# A minibinder for a YokE-like PH domain, one substitution at a time

Our target was a YokE-like PH domain-containing protein from the Terrabacteria group: MPESQLKKFGHLTRAHLEPGEQLLDIAVVQPLRGASGVGFGVARAVGSAIAQVGAVKGGKGTIADSFPHDLPLGTNMLTVTDRRVLFLYADATRKAARPLWGVPRSAVLGVERRPRLQVMAKFRLHFEDGSSVSILTMRRRSIDSLANVLGSARRQK

We started from this 65-residue minibinder: ESLAELLEKNPGNSYEVFLEYLKKLFKEKGVSEFTYDAFEAQIDPDYTIKEYLEALAYIEAYINQ

Predicted structure:
Amino acid sequence: MPESQLKKFGHLTRAHLEPGEQLLDIAVVQPLRGASGVGFGVARAVGSAIAQVGAVKGGKGTIADSFPHDLPLGTNMLTVTDRRVLFLYADATRKAARPLWGVPRSAVLGVERRPRLQVMAKFRLHFEDGSSVSILTMRRRSIDSLANVLGSARRQK
Amino acid sequence: ESLAELLEKNPGNSYEVFLEYLKKLFKEKGVSEFTYDAFEAQIDPDYTIKEYLEALAYIEAYINQ
């Protein structure tokens, strides 16, 4: 159930929705591209050169290439509505989320689970132009939730 | 007392134990409430003990760099 993320962050995201647009899911995430290999031991793998090589598949100008990366520490909210998939960023000092990226829901073909890097669960979003991007979350249940809503959005193909 | 020991002593309360430990750590290290909020937002209340320990290791590495 994505309810806790929806309850916690829904007020920040609804301000960016249009009248009648329904919020379906929020997942707190970290883009893999540009993610630092911070730390020692268990956390080092996320920043490895091998992990970074596959973070974005698709050339310049693709949907995946435009996906946010190299962000300062904050709360990154991958947000799914009945119409769009959005990336919103917030820090605590602003009390508001800032939209950094968005595509029509139909532009997202689906969620592909990937092998996790210890506590960091990993998935890819696949886009209609054939590009894809890897995303991390410490909350692995968010991947199941995202797959449930984004798989439904693509049935109209 | 280590996080591992606290989690083992409180198996039905792991999430709250983890967050209390993390908040205490951040206060002790002088890490901002903003930074705490950013990590707290990511924690899964259904983590295993191993996953909580991995999350702590990641966070400690981040705040100590």

Every structure and binding change you will meet here was predicted by computation, and none was observed in an experiment.

Let's begin with the site. The binder approached with helices 3 and 4 and the loop between them. The target offered nonpolar side chains, including F9, V28, L73, V119 and M138, along with the basic K8, R116 and R139 to R141. Each mutant was compared with the best design so far, which I'll call the template.

## A41S

In helix 3, binder A41 lay against target F9 and hydrogen-bonded to target Q5 through its backbone. The A41S form was predicted to grip the target more tightly, and it became the template.

Serine hydrogen-bonded to Q5, while its backbone reached target R139. Binder Q42 and Y47 also gained contacts with target R139 and R140, respectively. A hydroxyl probably suited the neighboring amide while adding little bulk.

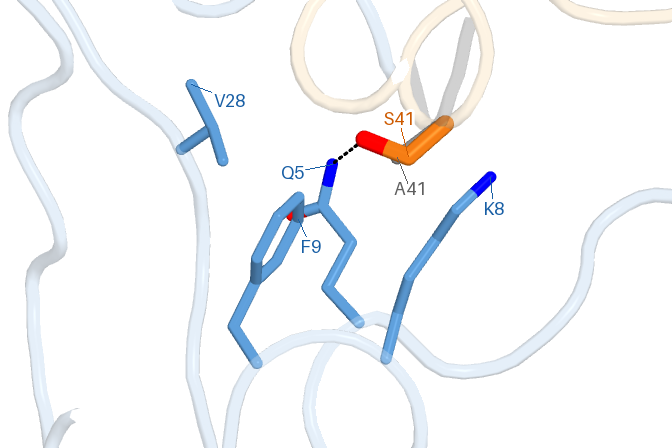
A41S near target Q5, K8 and F9, with the old binder laid onto the new pose, the old side chain gray, the new one orange and target residues blue. The close-ups each come from a single predicted structure, whose polar contacts are dashed; the text follows the consensus of the predictions, so the two can differ.

## E54K

Binder E54, in helix 4, touched target V42, Q118 and V119 and hydrogen-bonded to the V119 backbone. We tried lysine, and modelled binding dropped sharply.

The mutant had no reliable docked position. Lysine cannot accept a hydrogen bond as a carboxylate does, which may explain the loss.

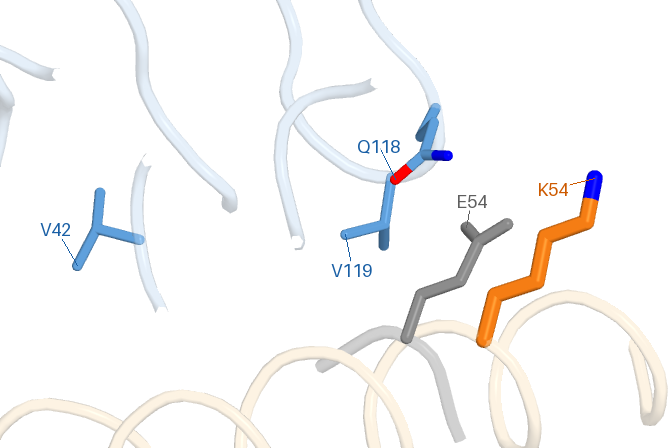
E54K with target V42, Q118 and V119.

## A57S

Further along helix 4, binder A57 only grazed target F40. The computed verdict on A57S was neutral, so the template stood.

Serine brushed target F40, G41 and V42, apparently too lightly to matter.

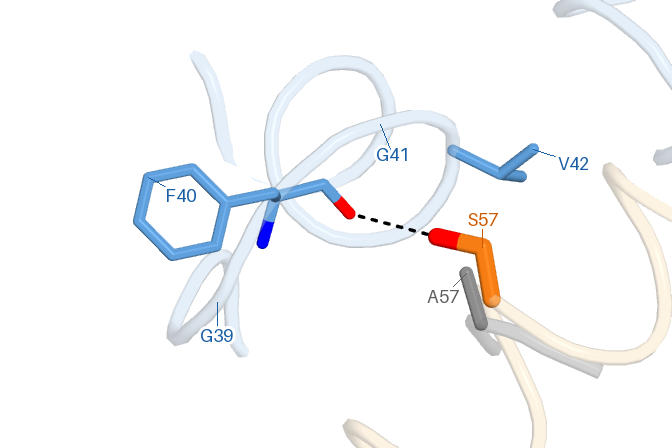
A57S beside target G39 through V42.

## D37E

Binder D37, in helix 3, rested against target K8. Here was the prediction for D37E: binding was essentially flat. We kept aspartate.

Glutamate only skimmed target K8 and F9, and binder I59 lost contact with target M138. The longer acid seemed to offer no advantage.

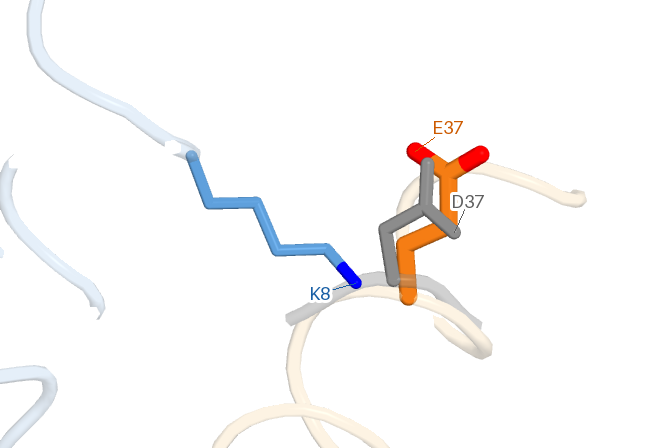
D37E near target K8.

## E40F

One turn on, binder E40 formed a salt bridge with that same K8. The model suggested that E40F left affinity far lower than before.

No convincing complex emerged. Phenylalanine removed the lysine's charged partner, a likely cause.

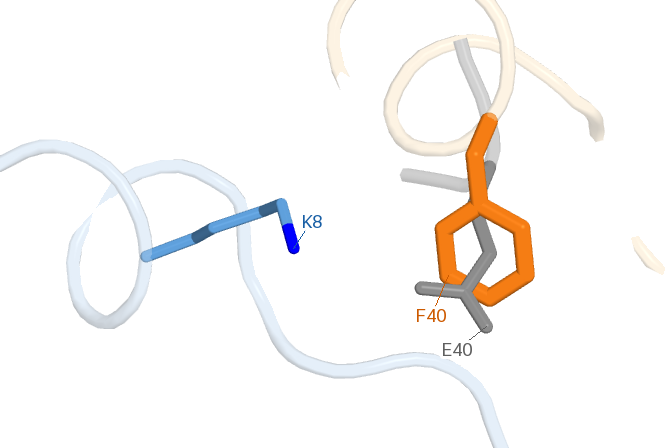
E40F and target K8.

## Q42Y

Binder Q42, in helix 3, nestled against target V28, M138 and R139. When introduced there, tyrosine severely impaired predicted binding.

The mutant could not be placed with confidence. Perhaps a rigid ring was too large for the space a flexible glutamine had occupied.

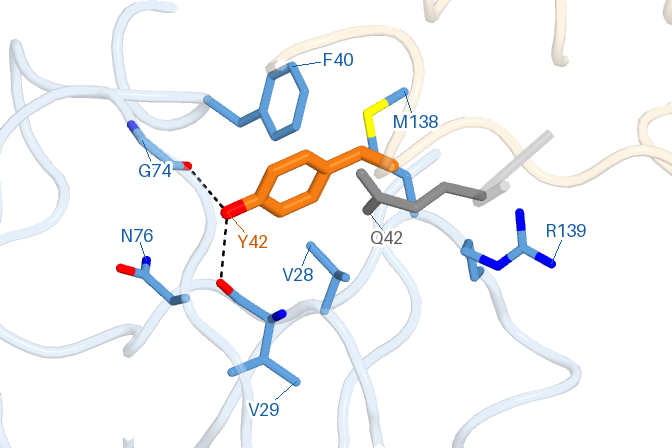
Q42Y among target residues including V28, M138 and R139.

## E54N

Now back to binder E54 and its hydrogen bond to the target V119 backbone. The E54N form was expected to grip the target much less tightly.

Again the docking was uncertain. Asparagine can accept hydrogen bonds, but it is shorter and uncharged. Taken with lysine, this suggested a need for glutamate's reach, its charge, or both.

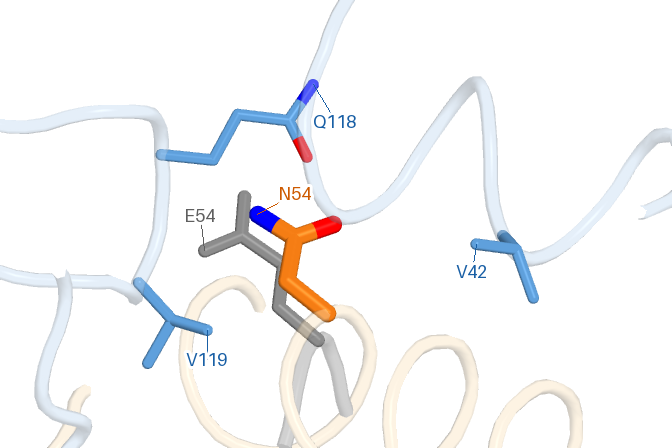
E54N alongside target V42, Q118 and V119.

## F34H

Binder F34, in helix 3, spread across target F9, L12, T75, A90 and R94. With histidine in its place, modelled binding fell steeply.

Histidine touched only target A92, and binder S41 lost a hydrogen bond to target Q5. The smaller, more polar ring was probably a poor cover for this largely hydrophobic patch.

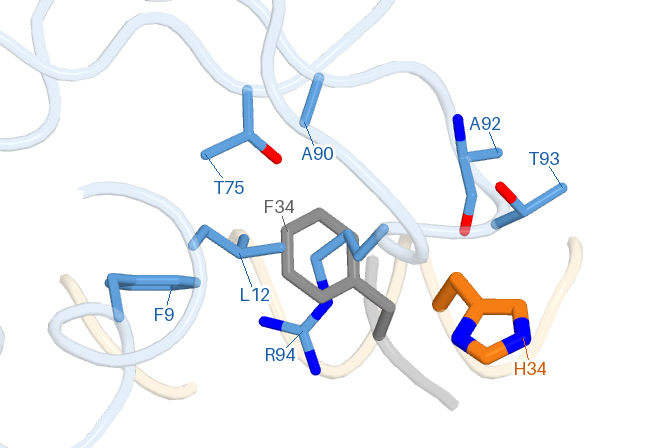
F34H with target residues including F9, L12, A90 and A92.

## A61K

Late in helix 4, binder A61 made glancing contact with target V38 and G39. The predicted verdict on A61K was a loss.

Lysine found no lasting partner, and binder Q42 slipped off target R139. These contacts did not clearly explain the decline.

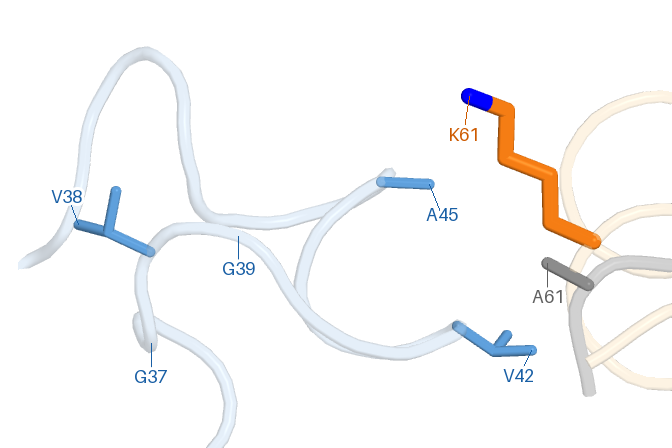
A61K near target V38, G39 and V42.

## D44E

In the connecting loop, binder D44 formed a salt bridge with target R140. The computed call for D44E was that binding went up, giving us a new template.

Glutamate lay along target R139 and R140, and made both salt bridges and backbone hydrogen bonds with R140 and R141. Binder D46 also paired with R140, although binder S41 and Q42 let go of R139. The extra methylene plausibly allowed a closer fit along the arginines.

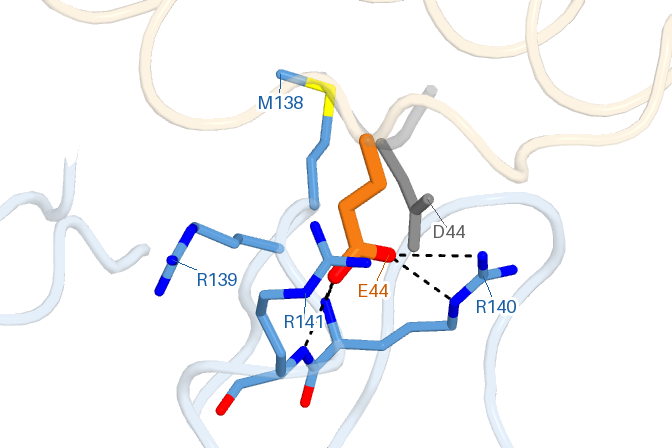
D44E beside target M138 through R141.

## S41F

Binder S41 now sat against target Q5 and F9, hydrogen-bonding to Q5. The model suggested that S41F left affinity much lower.

Phenylalanine touched target K8, F9, L12, T75 and R94, but the Q5 bonds vanished, and binder F34 and A38 lost contacts with target A90 and T75, respectively. Notice that reaching more residues did not help: the ring probably displaced helix 3.

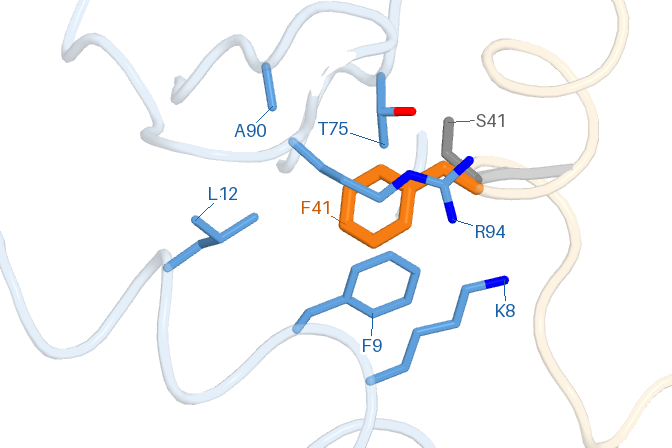
S41F near target K8, F9 and L12, with the old binder laid onto the new pose.

## E44Y

Binder E44 engaged target R139 to R141 through packing, hydrogen bonds and salt bridges. Introducing tyrosine greatly impaired predicted binding.

Tyrosine kept the backbone hydrogen bonds and reached target P2, but the salt bridges went, and binder S41 lost contacts with target Q5 and F9. That shift suggested the bulky ring had disturbed the neighboring helix.

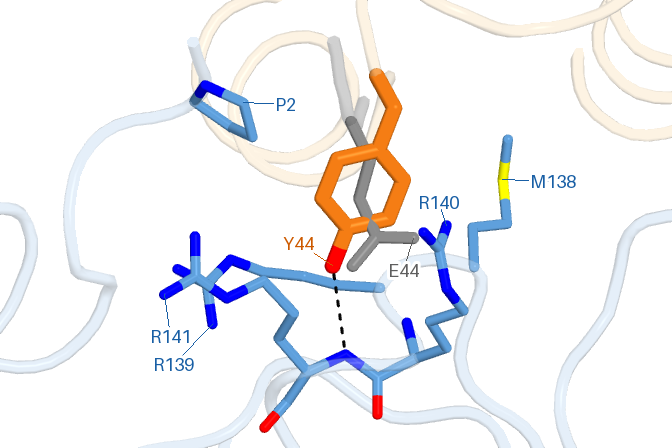
E44Y with target P2 and R139 through R141.

## I43K

Next door in the loop, binder I43 leaned on target M138. The I43K form was predicted to hold the target far more weakly.

There was no trustworthy bound arrangement. A positive charge was presumably unwelcome against methionine and so near the target's arginines.

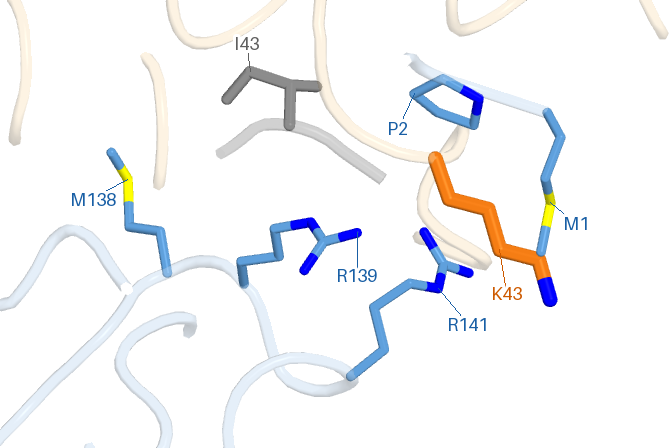
I43K near target M138, R139 and R141, with the mutant laid onto the earlier design's pose.

## A38I

In helix 3, binder A38 touched just target T75. We tried isoleucine, and modelled binding rose, so this mutant became the template.

Isoleucine contacted target F9, V28, T75 and M77. Binder F34 traded F9 and T75 for target D91 and A92, and binder Y58 gained target L73. The branched side chain likely filled a hydrophobic hollow that alanine had left open.

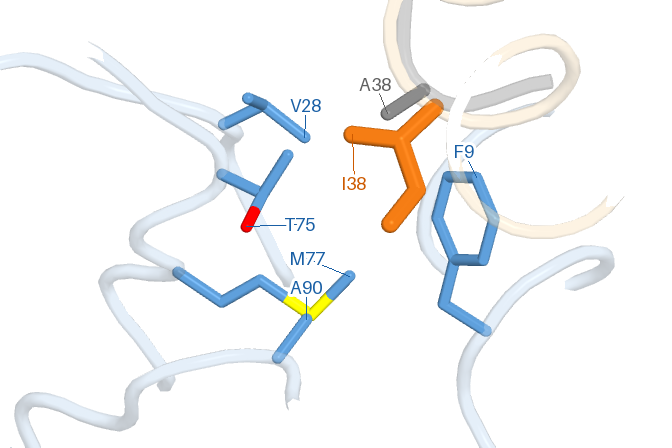
A38I among target F9, V28, T75 and M77.

## A55F

Binder A55, in helix 4, was only in light contact with target V119 and M138. The computed verdict on A55F was a heavy loss.

The ring settled on M138, but binder F39 lost its contact there, binder Y58 left target V42, and binder E44 lost its salt bridge to target R140. The added bulk seemed to crowd out its neighbors.

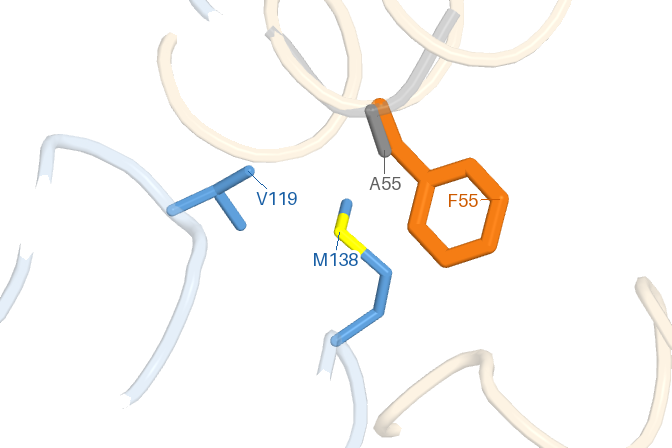
A55F next to target V119 and M138.

## E44L

Consider binder E44 again, lying along target R139 to R141 and salt-bridging R140 and R141. For E44L, the call was that predicted binding stayed about level. The template kept glutamate.

Leucine preserved the packing without the hydrogen bonds or salt bridges. Charge therefore looked dispensable here. A medium-sized side chain fitting along the arginines may have mattered more, with aspartate too short and tyrosine too bulky.

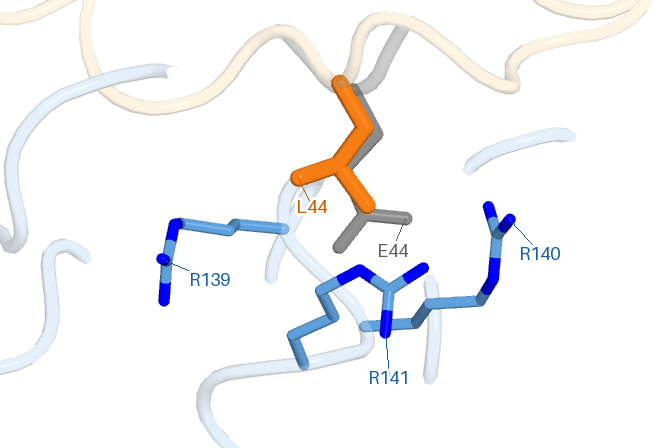
E44L alongside target R139, R140 and R141.

## F39G

Binder F39, in helix 3, pressed against target M138. The model suggested that F39G left affinity far below the template's.

Glycine made no stable contact. Despite some new contacts elsewhere, binder I38 lost target V28, and binder F34 lost target A90 and K95. Removing the ring probably left a gap, and glycine may also have loosened the helix.

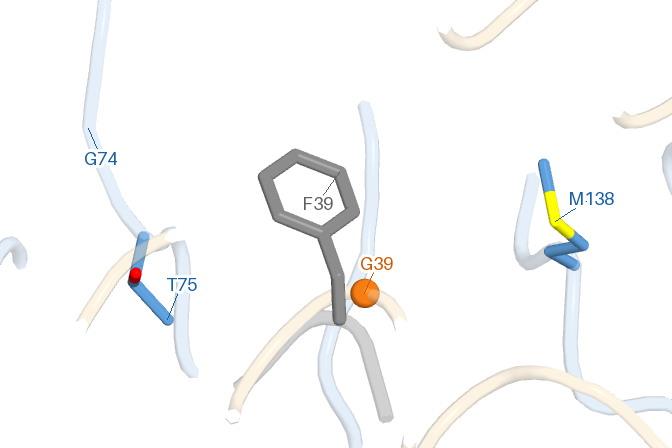
F39G near target G74, T75 and M138.

## What this target wants

The best design carried A41S, D44E and A38I. It was predicted to bind far better than the starting binder, with a confidently modelled interface.

Its sequence was: ESLAELLEKNPGNSYEVFLEYLKKLFKEKGVSEFTYDIFESQIEPDYTIKEYLEALAYIEAYINQ

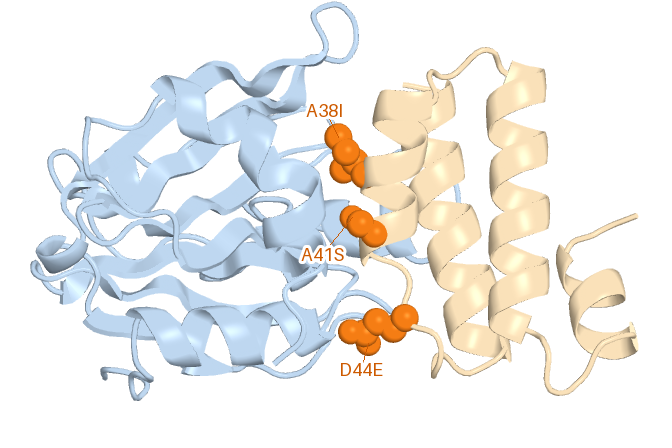
The final complex, with the target pale blue, the binder pale orange and side chains that differ from the start shown as orange spheres.

So what should you take away? The predictions favored a hydrophobic face on the binder: phenylalanine at 34 over target L12 and A90, isoleucine at 38 against target F9, V28 and M77, and F39 and I43 on target M138. Binder Y47, Y58 and Y62 extended the interface, though they were never varied.

Around that face, they favored a small hydroxyl at binder position 41 for target Q5, glutamine at 42, and glutamates at 40 and 54 for target K8 and the V119 backbone. Position 44 suited a medium-sized side chain along the target's arginines, either glutamate or leucine. The conservative substitutions at 37 and 57 made little difference.

The predictions argued against aromatic rings at binder positions 40, 41, 42, 44 and 55, lysine at 43, 54 and 61, and shrinking the side chains at 34, 39 and 54. Added bulk was favored where there appeared to be room for it, as at 38.